User: Which surface of Bacillota RsfS, the ribosomal silencing factor, does this nanobody cover?
Target: MEDKVQLIVKACEDKIGKDIKIIELEKGRAIADYFIIVTGNTPNQTQAIADEVEKVAMENEIEVFSKEGYRDGNWILVDLGDIILHVFTPEFREYYDLERLWSK
Starting nanobody: QVQLQESGGGLVQPGGSLRLSCAASGDTSGIYIDGWYRQSPGKQRELVATILGKSFALHVYSVKGRFTISRENAKNAWYLQMNSLKPEDTGVYYCHAGSRRSGESWGQGTQVTVSS

Predicted starting complex, target first:
């Protein structure tokens, strides 16, 4: 699990993703084991981050179950099963503040 | 302020199905998280399923494959289709909304009882 998380974090970093946060969700009743939250400065950059994560996932036999919000690029969600990746522009990350809602 | 009203609860046999509905009214323009929680007897309220950003559905592991959350954006309504119900699914189900304009809002709850 931690190896998978680090692969995804590295993919985010390779596309200059900023402010990467890893939230371990409460076990037993969680919708996933981890959220990974990252910022891309523009919708094009969030798309590039999501693309790199999908590429790395494919290369490492990590299934991508779904992807949402890609076209708009302001909040992209990538379902990797036990990891949910959230790729935000700065304005959307501040507005929705998922870290506050989910780190408790 | 957002007001939420649940419906669709009831008594059902194990293996049966129910569909819960939540209707949102009031200041609904800022809603960005929708969901269902449940409270079983003697336990704390717990998440069952949620929709993020009006489209991204997530379910807790214990209901994955049996329950499906969905949203009807035009009506500001969301639903929980519950299949293959088990006695441990018994509890009061609450719809939930998170809004940047109004904060969190909860319904009054609807009872779901799974018993033979």

Model: It covers a largely hydrophobic face of the target's sheet, a neighboring loop and the C-terminal helical region. All structures and outcomes here are model predictions, not experimental findings. Numbering runs sequentially along each chain, not by an antibody scheme.

User: What does Leu52Lys do? This CDR2 leucine rests against the target's Trp75.

Model: It is predicted to impair binding. The mutant has no reliable pose, probably because a charge fits poorly on this hydrophobic patch.

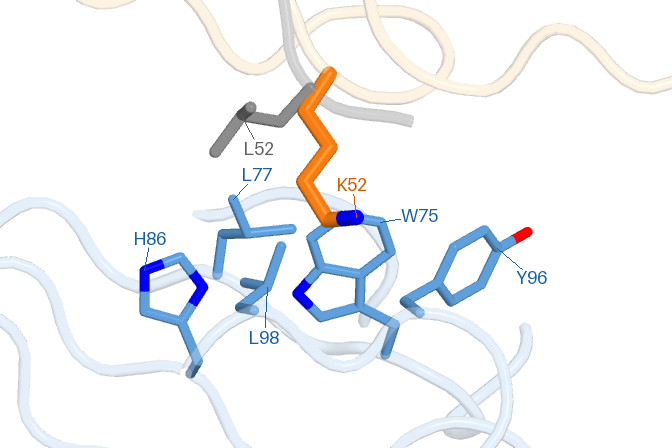
Leu52Lys near the target's Trp75 and Leu77, with the old side chain gray, the new one orange and target residues blue. Each close-up shows one of several predicted models, with close polar atoms joined by dashes; the text goes by what most predictions agree on, which may be fewer bonds.

User: And Phe56Leu in CDR2, where the ring meets the target's Glu68 and Leu77?

Model: The modelled interaction gets stronger, making this the working design. Leu56 touches the target's Asp79, and binder residues 54 to 56 gain backbone hydrogen bonds to the target's Glu68. The smaller side chain may let the loop settle closer.

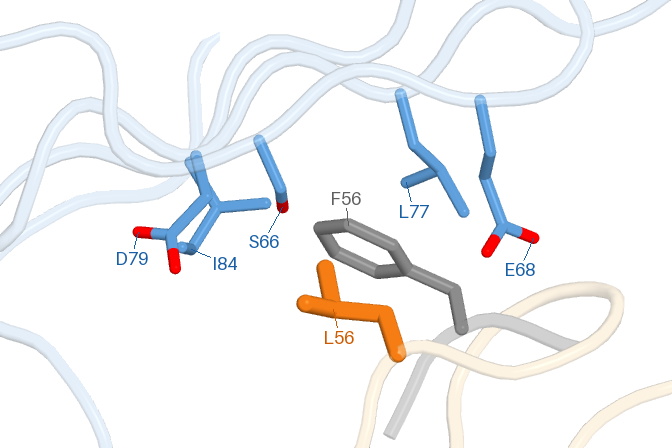
Phe56Leu with the target's Glu68, Leu77 and Asp79.

User: What about Ile33Tyr+Arg100Lys? The CDR1 isoleucine contacts the target's Leu98 and Trp102, and the CDR3 arginine its Tyr95.

Model: Predicted binding is essentially unchanged, so neither stays. Tyr33 meets the target's Leu101 and Trp102, while Lys100 retains the arginine's partner, suggesting an even trade.

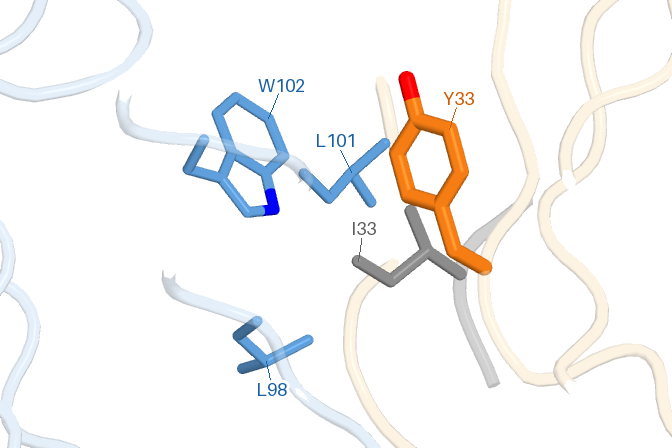
Ile33Tyr beside the target's Leu98, Leu101 and Trp102.

User: And Ile33Phe alone, from those same isoleucine contacts?

Model: The calculation has no clear preference, and Ile33 remains. Phe33 shifts onto the target's Leu101, apparently swapping one hydrophobic contact for another.

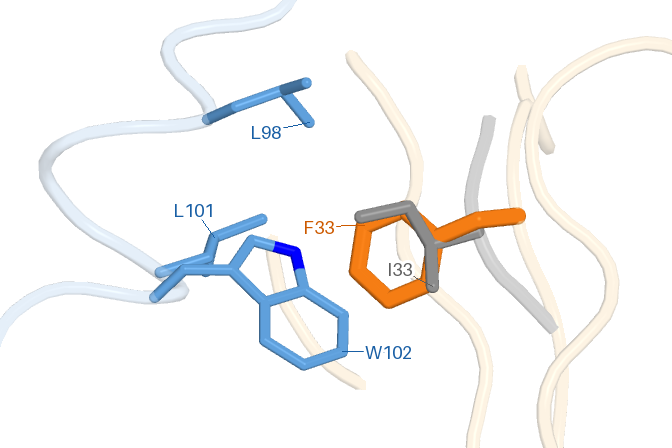
Ile33Phe with the target's Leu98, Leu101 and Trp102.

User: How does Tyr32Leu+Leu58Ala fare? In CDR1, Tyr32 bonds to the backbone of the target's Tyr96 and touches its Leu98 and Leu101; in CDR2, Leu58 covers the target's Ile31 and Ile84.

Model: The pair is strongly disfavored by the calculation, with no dependable pose. Alanine may leave the two isoleucines uncovered, but the substitutions' effects cannot be separated.

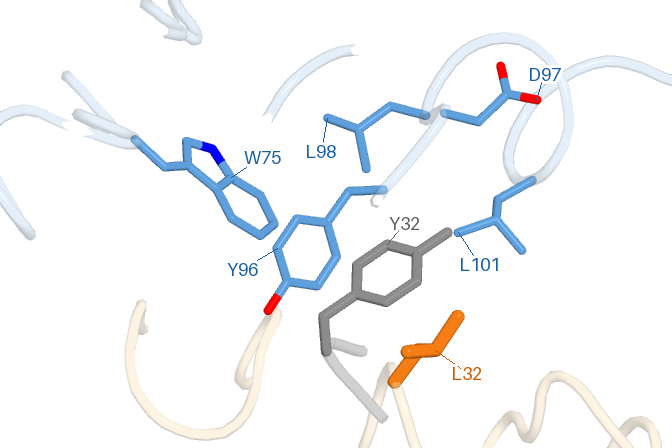
Tyr32Leu near the target's Tyr96, Leu98 and Leu101.

User: What of Leu52Ile+Gly53Met? Leu52 now contacts the target's Leu77, while Gly53 only grazes its Glu68, Trp75 and Leu77.

Model: Predicted binding is reduced. Both new residues reach the target's Trp75 and Leu77, but the binder's Lys54 and Ser55 lose their backbone bonds to its Glu68. Added bulk may displace the loop.

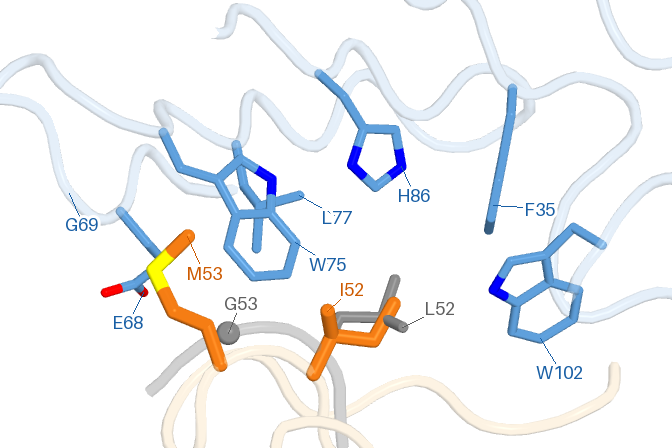
Leu52Ile+Gly53Met with the target's Glu68, Trp75 and Leu77.

User: And Tyr32Ile+Lys54Arg? Tyr32 lies against the target's Tyr96, Leu98 and Leu101, and Lys54's backbone bonds to its Glu68.

Model: The modelled interaction gets weaker. Ile32 touches the target's Trp75 and Tyr96, Arg54 finds no steady partner, and the backbone bonds from binder residues 54 to 56 vanish. That loss could explain it, whichever substitution is responsible.

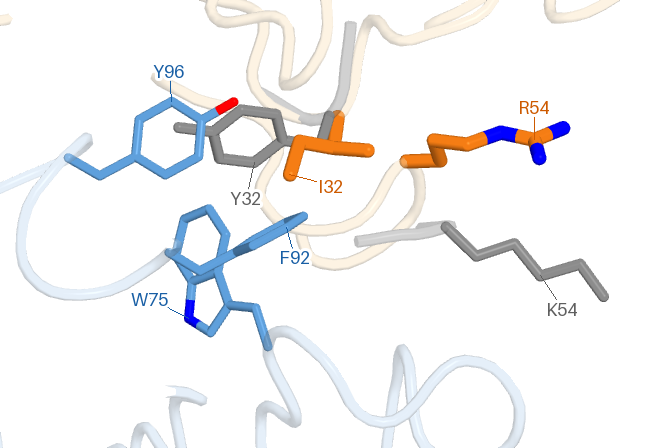
Tyr32Ile+Lys54Arg with the target's Trp75, Phe92 and Tyr96.

User: What happens with Leu52Asn, replacing the leucine against the target's Leu77?

Model: It is predicted to impair binding severely, and no pose is trustworthy. As with lysine, a polar group seems ill suited to these nonpolar surroundings.

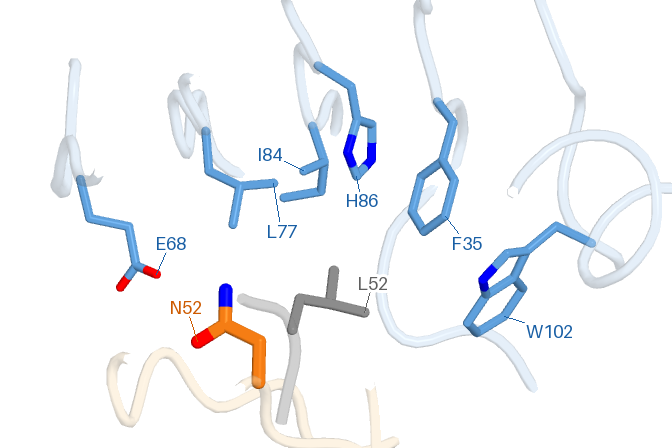
Leu52Asn near the target's Phe35, Leu77 and Trp102.

User: And Ser55Asn? The serine bonds to the target's Glu68 through both backbone and side chain.

Model: Predicted binding holds about level, so serine stays. Asn55 keeps only the backbone bond, suggesting the hydroxyl is dispensable.

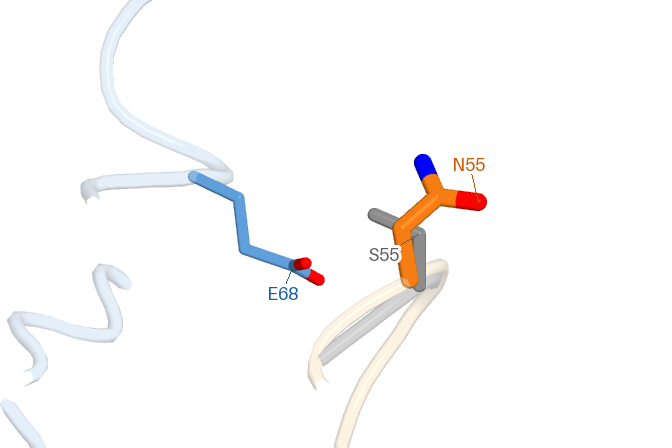
Ser55Asn beside the target's Glu68.

User: How about Ser29Gly+Leu56Tyr? Ser29 in CDR1 brushes the target's Tyr95; Leu56 bonds to its Glu68 and touches its Asp79.

Model: The calculation heavily disfavors this mutant and cannot place it with confidence. Crowding by a ring at 56 would fit the earlier preference for leucine over phenylalanine, though the glycine may contribute.

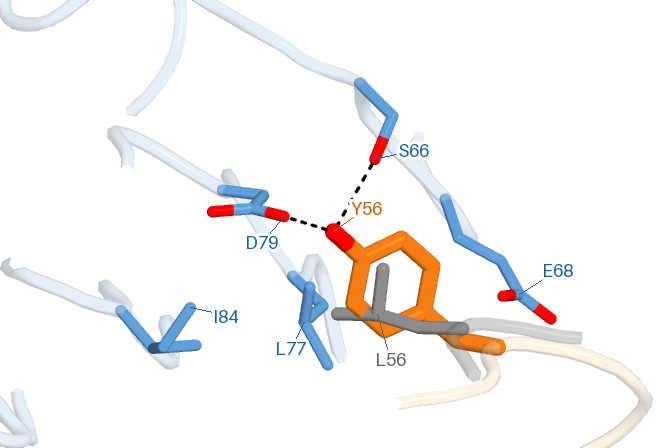
Leu56Tyr with the target's Glu68, Leu77 and Asp79.

User: What about Lys54Tyr, where the backbone bonds to the target's Glu68?

Model: The modelled interaction is much the same, and lysine remains. Tyr54 preserves the bond, so the positive charge appears unnecessary.

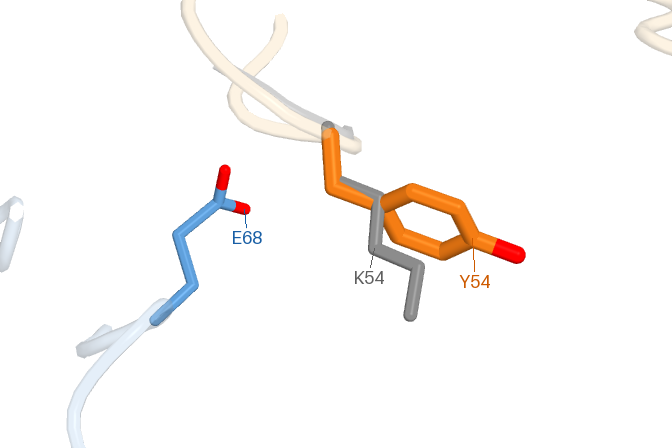
Lys54Tyr next to the target's Glu68.

User: And Gly98Tyr? This CDR3 glycine hardly reaches the target's Leu101.

Model: Predicted binding is improved, and Tyr98 joins the working design. Its ring lies on the target's Leu101, probably burying hydrophobic surface that glycine leaves exposed.

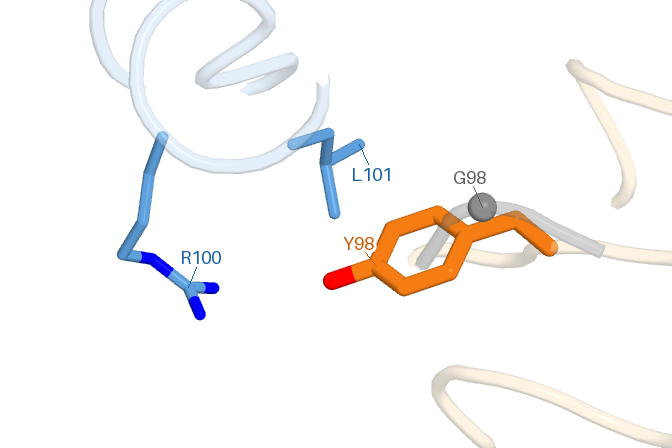
Gly98Tyr with the target's Arg100 and Leu101.

User: What does Leu56Ile+Leu58Trp do? Leu56 contacts the target's Glu68, Leu77 and Asp79, and Leu58 its Ile31 and Ile84.

Model: Predicted binding is sharply reduced, with no credible pose. Different branching at 56, a bulky indole at 58, or both may spoil a close fit.

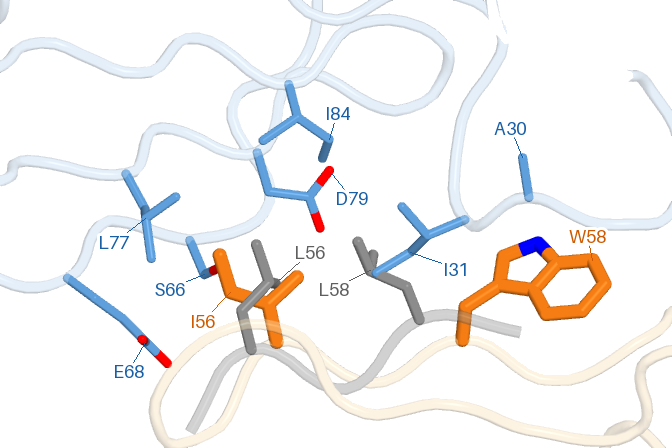
Leu56Ile+Leu58Trp among the target's Ile31, Leu77 and Ile84.

User: And Thr50Ser+Gly53Asp in CDR2? Thr50 skims the target's Ile31, and Gly53 its Glu68, Trp75 and Leu77.

Model: The modelled interaction gets far weaker, and the pose is uncertain. Aspartate might repel the target's Glu68 or crowd the loop, but the serine's share is unknown.

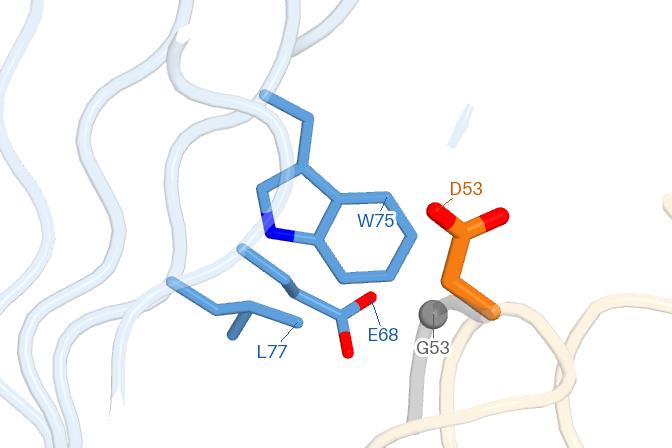
Gly53Asp near the target's Glu68, Trp75 and Leu77.

User: What about Leu52Ile+His59Val in CDR2? Leu52 now only lightly touches target residues including Phe35, Leu77 and Trp102, and His59 grazes the target's Ala30 and Ile31.

Model: This pair is favored by the calculation and enters the working design. Ile52 nestles against the target's Phe35, Trp75, Leu77 and Trp102, while Val59 stays peripheral. Fuller packing is a plausible cause, though neither substitution is isolated. It also casts suspicion on methionine in Leu52Ile+Gly53Met.

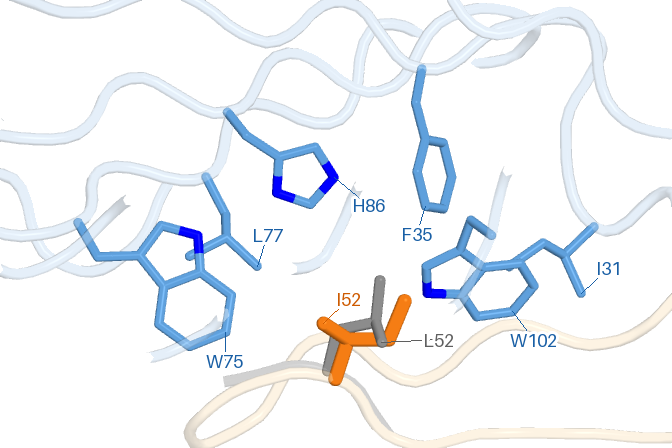
Leu52Ile with the target's Phe35, Trp75, Leu77 and Trp102.

User: And Tyr32Gly+Ile33Val? Tyr32 contacts the target's Trp75, Tyr96 and Leu101, with a hydrogen bond to that Tyr96's backbone; Ile33 now just brushes the target's Leu98, Leu101 and Trp102.

Model: The pair is predicted to improve binding and is carried forward. Gly32 makes little contact, Val33 meets the target's Leu101, and the binder's Tyr98 extends onto the target's Asp97 and Leu98, bonding to Asp97's backbone. Trimming CDR1 may make room for Tyr98, which is absent from the earlier mutants at position 32.

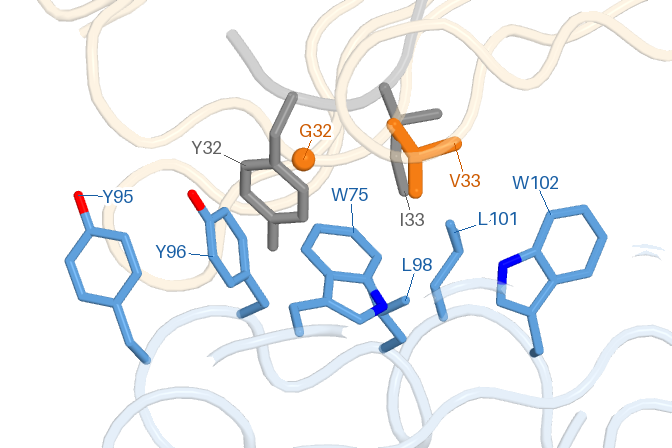
Tyr32Gly+Ile33Val near the target's Tyr96, Leu98 and Leu101.

User: Which design is best overall?

Model: That one, carrying Tyr32Gly+Ile33Val+Leu52Ile+Phe56Leu+His59Val+Gly98Tyr. Its predicted binding is greatly improved over the start, with a confidently modelled interface.
Final nanobody: QVQLQESGGGLVQPGGSLRLSCAASGDTSGIGVDGWYRQSPGKQRELVATIIGKSLALVVYSVKGRFTISRENAKNAWYLQMNSLKPEDTGVYYCHAYSRRSGESWGQGTQVTVSS

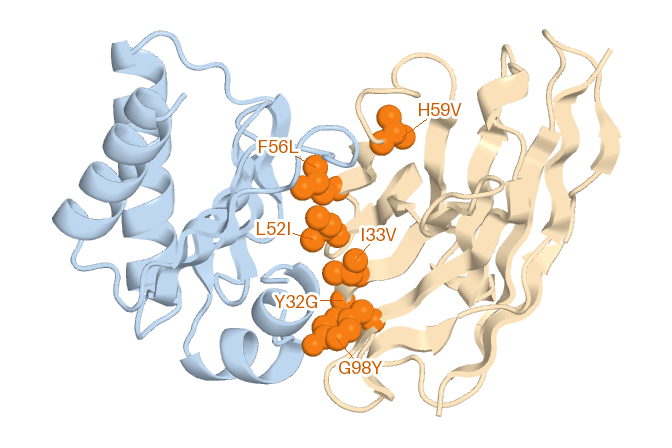
The final complex, with the target pale blue, the binder pale orange and side chains differing from the start as orange spheres.

User: What does this target want from a binder?

Model: The predictions favor aliphatic CDR2 side chains on the sheet: isoleucine at 52 against the target's Phe35, Trp75 and Leu77, and leucines at 56 and 58 over its Leu77, Ile84 and Ile31. Between them, the backbone of binder residues 54 to 56 should hydrogen-bond to the target's Glu68, with some side-chain freedom at 54 and 55.

On the helical side, they favor tyrosine at 98 over the target's Leu101, accompanied by small residues at 32 and 33. The binder's Arg100 adds a salt bridge to the target's Glu94, and its framework Tyr61 holds the target's loop around Ala30.

They disfavor polar or charged residues at 52 and phenylalanine at 56. Replacing the binder's Gly53 or Leu58 also looks risky, although that evidence comes only from paired substitutions.